# Side-chain replacements in an antibody Fv modelled against a putative prophage transcriptional regulator

The target was a putative prophage transcriptional regulator from Pseudomonadota: MQKSTGMRLKEERERLKLSQEAFGNIGGVKKLAQHKYEKDERAPDSNYLAALSLAGVDILYVLTGRRSPPPGEVFAESEEEKKLLENYRAIDSAARLNIQAVGDAFAKSQSALKVCKKIG

The starting Fv, numbered sequentially along each chain, was: VH: QVQLVQSGAEVKKPGASVKVSCKASGYNFDAGRINWMRQAPGQGLEWMGWILPVSGYTTYADKFQGRVTFTLDTSISTAYMELSRLRSDDTAVYYCARRPLTRPTLLAYWGQGTLVTVSS VL: DVVMTQSPLSLPVTLGQPASISCRSSQSLLDRLGNIDLHWYLQKPGQSPQLLIYLASNWASGVPDRFSGSGSGTDFTLKISRVEAEDVGVYYCMQDVQDPLTFGQGTKLEIK

Predicted complex (target, then binder):
């Protein structure tokens, strides 16, 4: 894996479907500076990176190559959760619906039990 | 749950302006983009451009450049589209739609639409 | 601009029978990340467009598996294995490989 920071920055810009001008504007820079960042000819500062993070750029990925969990989505946090997701993704849509229904039923049952114990 | 609620139908005379609002809820308003589309009666969908709430950066389709303005009121999580110098062929249903931060390839969350009628 | 061309524009179908809608783009929709930036929408009568298929072949949330998308490059197909009454509406393909976002002309599906 030999992607540079600039290459990952460009990858994130393309994932968000933004031009260099629009993307640079988020970070408070013009197109030329953005181009240089993507070519590893100039390093961006922390204020630029912070602004991009607010717009949905995965700054952890840009800096380290490791992806962050998407905001507002449930993310697998353990090997057992990863295995469940892998199995779920490997089955057909009818089987997925069955797994969803079972998961919903257990979750509702456990939430109802917690409410009852809190009141009782 | 992501929800976009638009302002009500409007009737305008040629030469006037119209301002359509799009109030967002259920997500961080700064995350993602608000796109604007329109659909003339009995016709297909036409993209007008987008605004990026985190920075206010705008992109307008060439056809509407100079007549359309996208603005924001971030204190109430609302985007606006103003179309000036209205013509009878601007009669259409206008839609706002959001690209989620975590799935930027999904234009999945649409407002209910706002009918603007321009009577000759 | 990327031109999106749908066929047919009108599609009367007998209830329970299959339907197929074609979409052709004026250029490849494969982006640099390896995604096929082609999406399908259904606009039911009186409603906003709703996403059915994204990235050529993936189901949006809640979409029945009787819908399927396929294709690559410039030629794409949406199939409905058995048309139901609730499938009535106008189907659009859309590309977001580049601005401006462009839609096909629409295919009006009706039960005959």
């Amino acid at each position: 894996m030999q992607k540079s920071t600039g290459m990952r920055l460009k990858e994130e810009r393309e994932r968000l479907k933004l031009s260099q001008e629009a993307f640079g504007n988020i970070g408070g820079v013009k197109k030329l500076a953005q181009h240089k960042y993507e070519k590893d000819e100039r390093a961006p500062d922390s204020n630029y990176l912070a602004a991009l993070s607010l717009a949905g750029v995965d700054i952890l990925y840009v800096l380290t190559g490791r992806r962050s969990p998407p905001p507002g989505e449930v993310f697998a946090e353990s090997e057992e959760e990863k295995k469940l997701l892998e199995n779920y993704r490997a089955i057909d849509s009818a089987a997925r619906l069955n797994i969803q229904a079972v998961g919903d039923a257990f979750a509702k049952s456990q939430s109802a039990l917690k409410v009852c114990k809190k009141i009782g | 749950q992501v929800q976009l609620v638009q302002s009500g139908a409007e009737v305008k005379k040629p030469g006037a302006s119209v301002k359509v609002s799009c109030k967002a809820s259920g997500y961080n308003f700064d995350a993602g983009r608000i796109n604007w589309m329109r659909q003339a009666p009995g016709q297909g969908l036409e993209w007008m451009g987008w605004i990026l709430p985190v920075s206010g950066y705008t992109t307008y389709a060439d056809k509407f450049q100079g007549r359309v303005t996208f603005t924001l009121d971030t204190s109430i999580s609302t985007a606006y589209m103003e179309l000036s110098r209205l013509r009878s062929d601007d009669t259409a249903v206008y839609y706002c739609a959001r690209r989620p931060l975590t799935r930027p390839t999904l234009l999945a969350y649409w407002g209910q639409g706002t009918l603007v009628t321009v009577s000759s | 601009d990327v031109v999106m061309t749908q066929s047919p524009l009108s599609l009367p179908v007998t209830l329970g029978q299959p339907a197929s809608i074609s979409c052709r783009s004026s250029q490849s929709l494969l982006d640099r990340l390896g995604n096929i930036d082609l999406h399908w929408y259904l606009q039911k009568p009186g409603q906003s467009p709703q996403l059915l298929i994204y990235l050529a072949s993936n189901w949006a949330s809640g979409v029945p598996d009787r819908f399927s998308g396929s294709g690559s490059g410039t030629d794409f197909t949406l199939k409905i294995s058995r048309v139901e009454a609730e499938d009535v509406g106008v189907y659009y393909c859309m590309q977001d490989v580049q601005d401006p976002l462009t839609f096909g002309q629409g295919t009006k599906l009706e039960i005959k």

All structures and outcomes described here were computed, and none rests on a binding measurement.

## The light-chain loops and the heavy-chain CDR-H2 surface

Carrying light-chain Asp96→Tyr, the binder was predicted to bind less well than the starting design. In CDR-L3, Asp96 had rested against target Lys17 and formed a backbone hydrogen bond with it. The variant could not be placed reliably, but a bulky, neutral ring plausibly suited the lysine less than a small acid did.

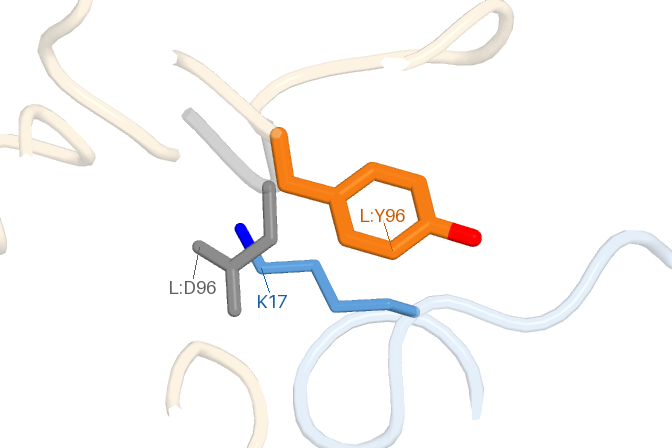
Light-chain Asp96→Tyr is shown beside target Lys17, with the old side chain gray, the new one orange and the target blue. Throughout, dashed lines are the polar contacts of just the one model drawn; a bond that most other predictions lack is treated as absent in the text.

Versus the starting design, the variant combining heavy-chain Tyr57→Gln and light-chain Leu33→Asp was predicted to be a far weaker binder. Tyr57 had lain against target Ala22 and Asn25, and Leu33 against target Glu14 and Arg15. No dependable pose emerged. Lost nonpolar surface or a new acid near Glu14 may have been responsible, but the replacements could not be judged separately.

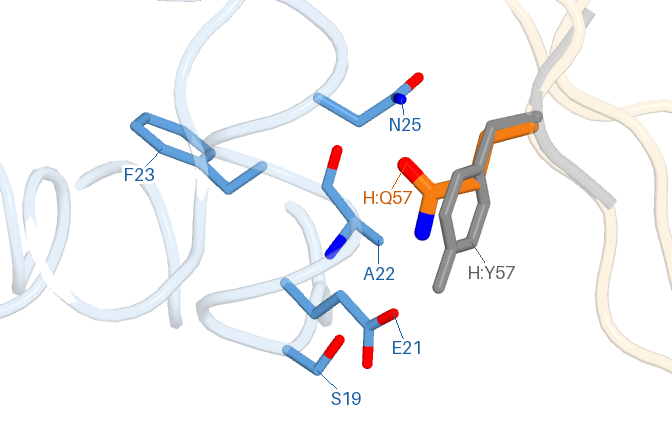
Heavy-chain Tyr57→Gln is laid onto the earlier pose, near target Glu21, Ala22 and Asn25.

Heavy-chain Ala31→Lys with heavy-chain Tyr57→Asp was computed to be beneficial, and both were carried forward. Ala31 in CDR-H1 had made no lasting contact, whereas Lys31, in a shifted pose, touched target Ala55 and hydrogen-bonded to the backbone of target Leu54. Asp57 kept the packing against target Ala22 and Asn25 and added a hydrogen bond to the latter. Either new polar interaction could have contributed.

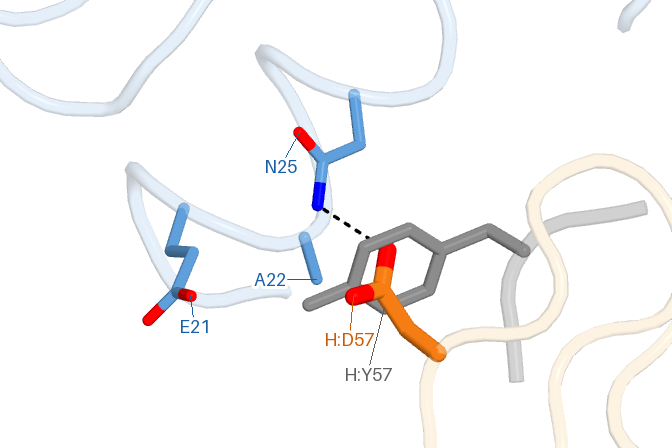
Heavy-chain Tyr57→Asp is shown with target Glu21, Ala22 and Asn25.

## In and around the target segment from Arg15 to Leu18

After heavy-chain Arg103→Ile, predicted affinity fell below that of the best design so far. This CDR-H3 arginine had lacked a steady partner, and isoleucine settled against target Arg15. The pose moved, however, and despite gains elsewhere, heavy-chain Thr102 lost target Arg15 and Gly56 while heavy-chain Pro104 left target Leu16. The rearrangement apparently cost more than it returned.

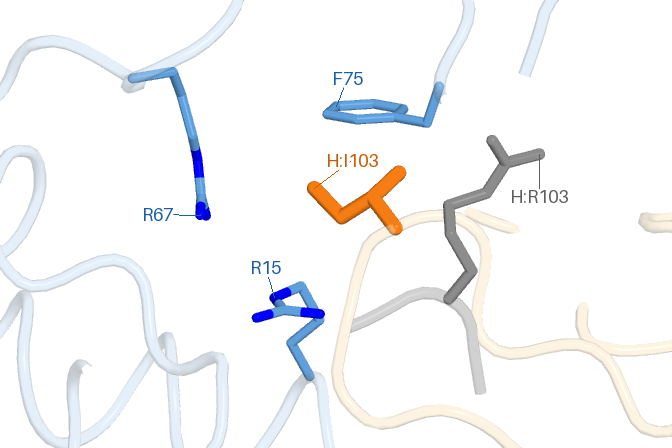
Heavy-chain Arg103→Ile is shown with target Arg15, Arg67 and Phe75, with the old binder laid onto the new pose.

With heavy-chain Arg99→Pro and light-chain Leu33→His, modelled binding was severely impaired. Arg99 had only grazed target Lys17, while Leu33 had packed against target Glu11 and Arg15. The variant's placement was uncertain. Proline may have distorted CDR-H3, or the more polar histidine may have fitted poorly against the target helix.

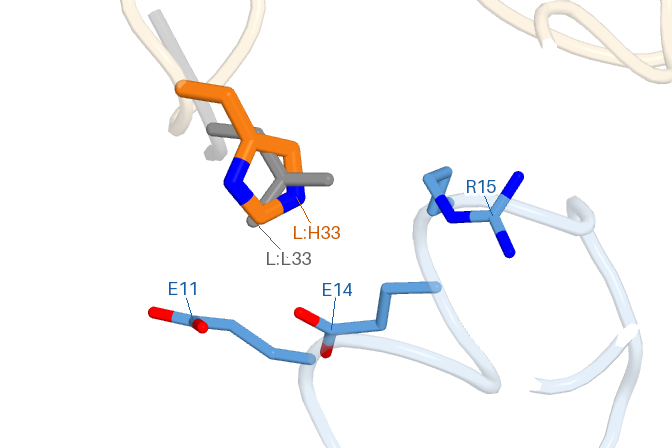
Light-chain Leu33→His is shown with target Glu11, Glu14 and Arg15.

Against the best design so far, the variant bearing heavy-chain Lys31→Leu and Arg33→Trp was expected to bind far more weakly. Lys31 had hydrogen-bonded to the target backbone at Leu54, and Arg33 at Leu16 and Lys17. No trustworthy pose was obtained, but a leucine side chain cannot donate a hydrogen bond, and a rigid indole is a poor mimic of arginine's flexible, donor-rich side chain.

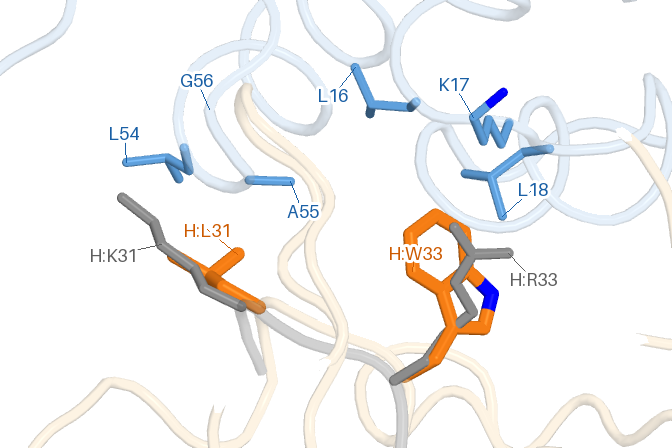
Heavy-chain Lys31→Leu and Arg33→Trp are laid onto the earlier pose, near target Leu16 to Leu18 and Leu54 to Gly56.

For light-chain Asp37→Trp, the computed verdict was detrimental. Asp37 in CDR-L1 had formed a salt bridge with target Lys17. Tryptophan removed the charge and may have crowded the lysine, although the variant could not be positioned well enough to tell.

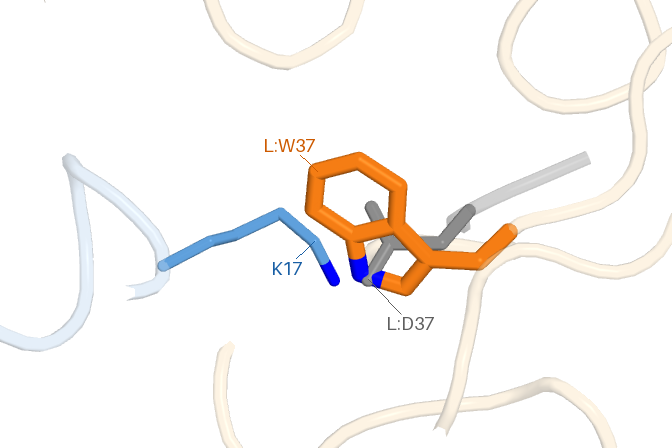
Light-chain Asp37→Trp is shown beside target Lys17.

Following heavy-chain Asp57→Ser and light-chain Asp37→Glu, predicted affinity was reduced. Ser57 retained the hydrogen bond to target Asn25 but no longer packed against it. Glu37 still paired with target Lys17, yet light-chain Asp31 lost its own salt bridge to that lysine, suggesting that the longer acid disturbed a shared arrangement. New packing elsewhere did not compensate.

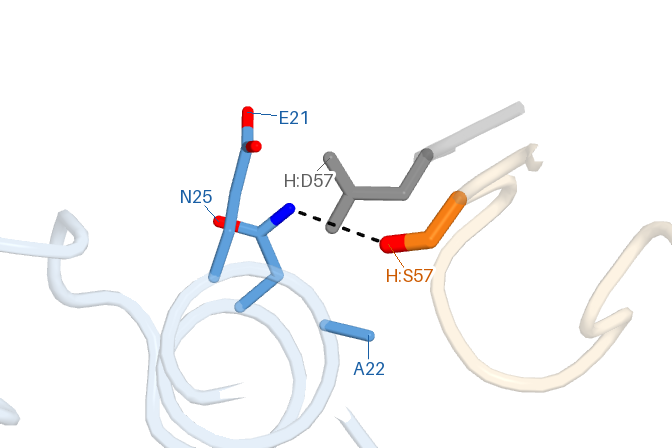
Heavy-chain Asp57→Ser is shown with target Glu21, Ala22 and Asn25.

Carrying light-chain Trp59→Glu, the binder was essentially unchanged in predicted binding. The pose shifted, but neither residue at this CDR-L2 position engaged the target consistently, which probably explained the tolerance. The replacement was not kept.

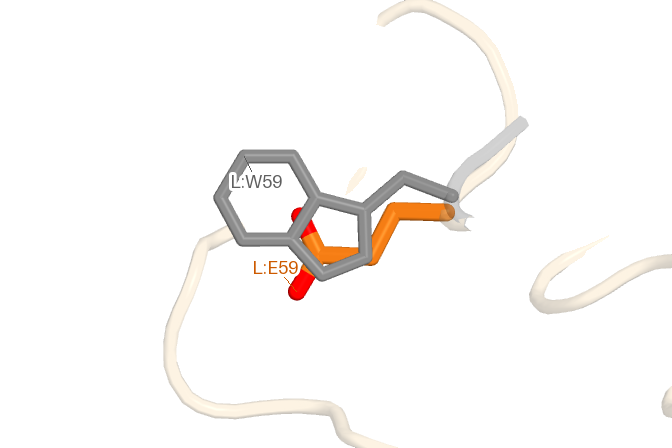
Light-chain Trp59→Glu is shown with the old binder laid onto the new pose and no target residue close enough to draw.

## Polar contacts of CDR-L1, CDR-H1 and CDR-H2

Versus the best design so far, the variant with heavy-chain Arg99→Gln and light-chain Arg32→Thr was predicted to be the stronger binder, and both replacements were retained. Arg32 had formed a salt bridge with target Glu14 but lay near the positive target Lys10. Thr32 hydrogen-bonded to Glu14 without that repulsion, and Gln99 withdrew a positive charge from the vicinity of target Lys17. Either change may have relieved electrostatic strain.

The pose also moved. On the heavy chain, Trp50 reached target Leu18, Leu101 gained a backbone hydrogen bond with target Arg15, and Arg103 paired with target Glu12, while Arg33 and Pro104 gave up some contact.

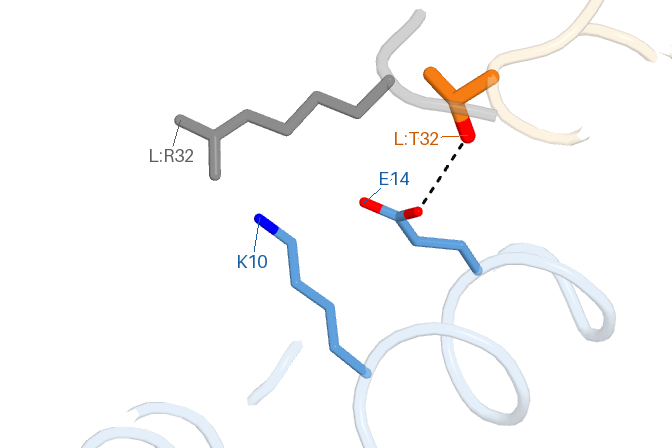
Light-chain Arg32→Thr is shown with target Lys10 and Glu14.

In the next round, light-chain Asp37→Ser was computed to be detrimental. The salt bridge to target Lys17 disappeared, the pose shifted, and light-chain Thr32 lost its hydrogen bond to target Glu14. Since both small and large neutral residues had fared worse here, the charge itself appeared to matter.

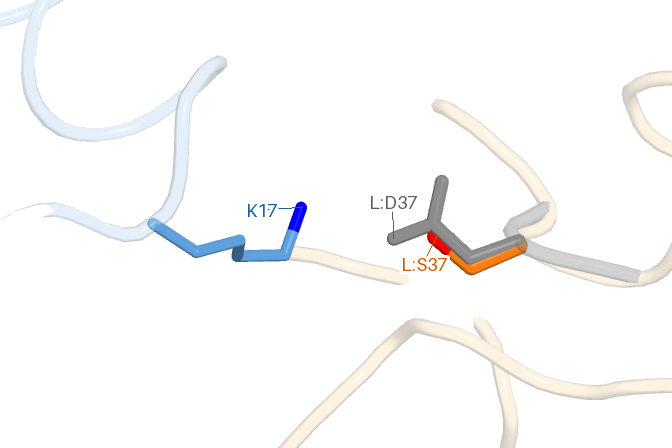
Light-chain Asp37→Ser is shown beside target Lys17, with the old binder laid onto the new pose.

After heavy-chain Lys31→Arg and Asp57→Phe, modelled affinity dropped sharply. Arg31 lay against target Gly56 instead of Ala55. Phe57 extended its packing to target Glu21 but could not hydrogen-bond to target Asn25. In the altered pose, heavy-chain Thr102 also lost target Arg15 and Gly56, so added bulk seemed a poor exchange for hydrogen bonds.

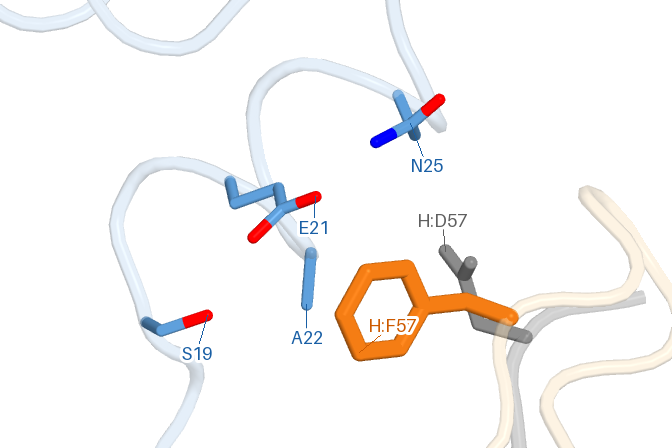
Heavy-chain Asp57→Phe is shown with target Ser19, Glu21, Ala22 and Asn25.

## CDR-H3 and its neighbouring loops

With heavy-chain Leu101→Met, predicted binding was greatly improved, and the replacement was carried forward. Methionine preserved the backbone hydrogen bond to target Arg15 and the contact with target Leu16, while trading target Ala55 for Gly56. Heavy-chain Lys31 also reached Gly56 as heavy-chain Thr102 left it, and heavy-chain Arg33 regained its bond to the backbone of target Lys17. The longer, unbranched side chain probably followed this nonpolar surface more closely.

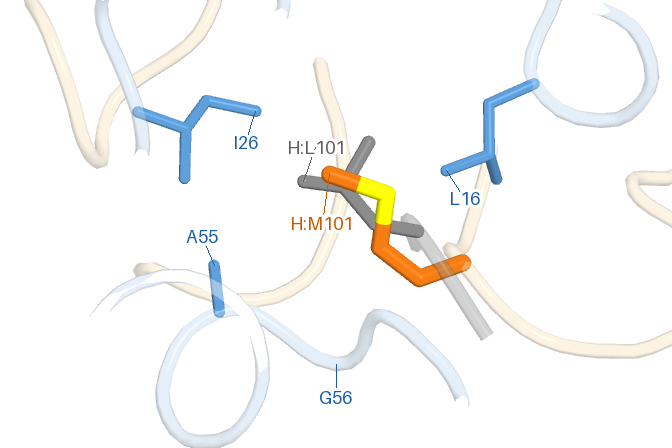
Heavy-chain Leu101→Met is shown with target Leu16, Ile26, Ala55 and Gly56.

Compared with that design, the light-chain Thr32→Lys and Asp37→Glu variant was expected to be the weaker binder. Lys32 formed a salt bridge with target Glu14 in place of the hydrogen bond. However, neither Glu37 nor light-chain Asp31 held target Lys17, and heavy-chain Arg33 lost its bond there, although light-chain Asp96 engaged the lysine instead. Glu37 had again accompanied disruption of this site, though it was never tested alone.

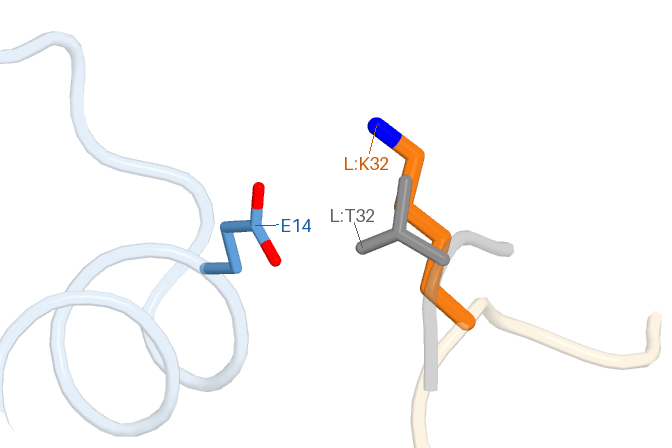
Light-chain Thr32→Lys is shown beside target Glu14.

Heavy-chain Arg33→Met was predicted to be detrimental. Hydrogen bonds to the backbone of target Leu16 and Lys17 gave way to packing against target Leu18. The exposed backbone seemed to need a donor, which methionine's side chain lacks.

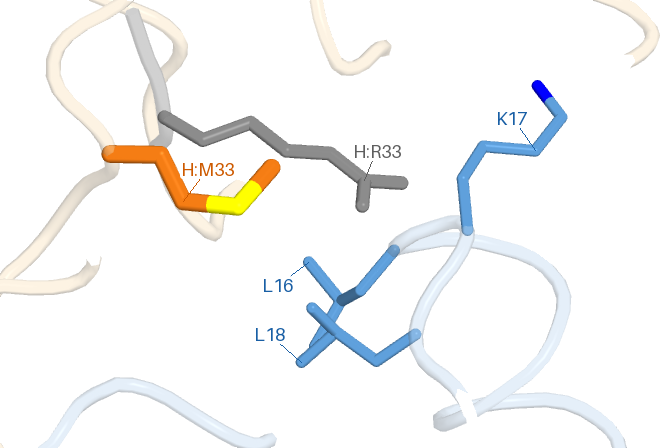
Heavy-chain Arg33→Met is shown with target Leu16, Lys17 and Leu18.

After heavy-chain Arg103→Trp, computed affinity was greatly reduced. By this round Arg103 formed salt bridges with target Glu12 and Asp58, which apparently outweighed its closeness to target Arg15 and Arg67. Tryptophan kept only the packing against Arg15, and heavy-chain Thr102 lost its backbone hydrogen bond to that residue.

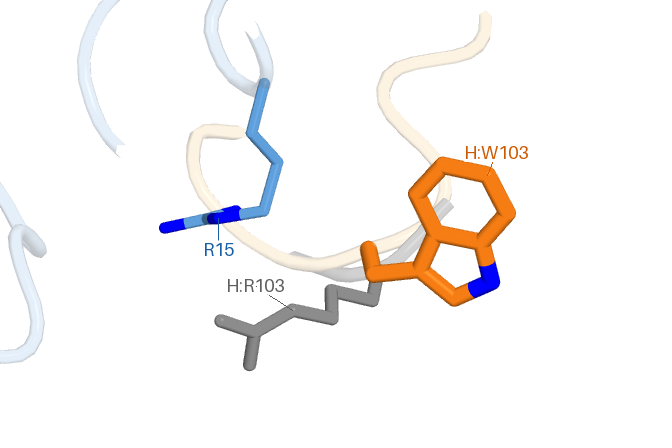
Heavy-chain Arg103→Trp is shown beside target Arg15, with the old binder laid onto the new pose.

Carrying heavy-chain Gly32→Ala and Arg33→Met, the binder was predicted to be severely impaired relative to the best design so far. Ala32 lost glycine's faint contact with target Ala55, and Met33 merely brushed target Leu16 and Leu18, without arginine's hydrogen bonds. Light-chain Asp31 also parted from target Lys17. The decline exceeded that for Met33 alone, suggesting that the loop accommodated the added methyl group poorly.

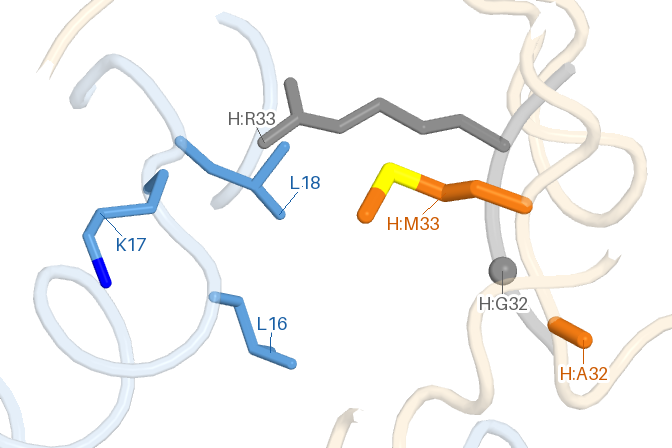
Heavy-chain Gly32→Ala and Arg33→Met are shown with target Leu16, Lys17 and Leu18.

## The interface as a whole

The best design overall combined heavy-chain Ala31→Lys, Tyr57→Asp, Arg99→Gln and Leu101→Met with light-chain Arg32→Thr. Its interface was modelled with confidence, and it was predicted to bind far better than the start.

Its sequence was: VH: QVQLVQSGAEVKKPGASVKVSCKASGYNFDKGRINWMRQAPGQGLEWMGWILPVSGDTTYADKFQGRVTFTLDTSISTAYMELSRLRSDDTAVYYCARQPMTRPTLLAYWGQGTLVTVSS VL: DVVMTQSPLSLPVTLGQPASISCRSSQSLLDTLGNIDLHWYLQKPGQSPQLLIYLASNWASGVPDRFSGSGSGTDFTLKISRVEAEDVGVYYCMQDVQDPLTFGQGTKLEIK

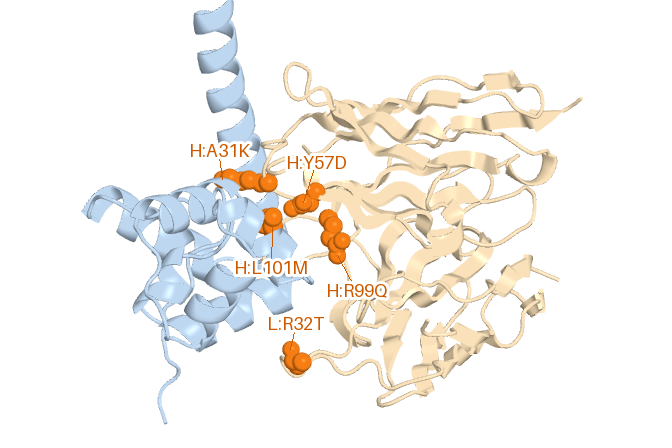
The final complex is shown with the target pale blue, the binder pale orange and the side chains that differ from the start as orange spheres.

The predictions favored a binder that enclosed the target from Arg15 to Leu18. Single replacements gave the clearest support to a flexible, nonpolar methionine at heavy-chain 101 against target Leu16 and Gly56, an arginine at heavy-chain 33 donating hydrogen bonds to the target backbone, and an arginine at heavy-chain 103 reaching target Glu12 and Asp58. Target Lys17 was best served by short acids, with light-chain Asp31 and Asp37 as its partners and Asp96 left in place.

Evidence from paired replacements was less direct. It favored heavy-chain Lys31 beside target Ala55, heavy-chain Asp57 bonded to target Asn25 and a neutral glutamine at heavy-chain 99. On the light chain, it favored a small, polar Thr32 at target Glu14 and a nonpolar Leu33 against the same helix.

The predictions argued against neutralizing or lengthening light-chain Asp37, enlarging heavy-chain Gly32, or exchanging charged, hydrogen-bonding interface residues for aromatic or other hydrophobic side chains.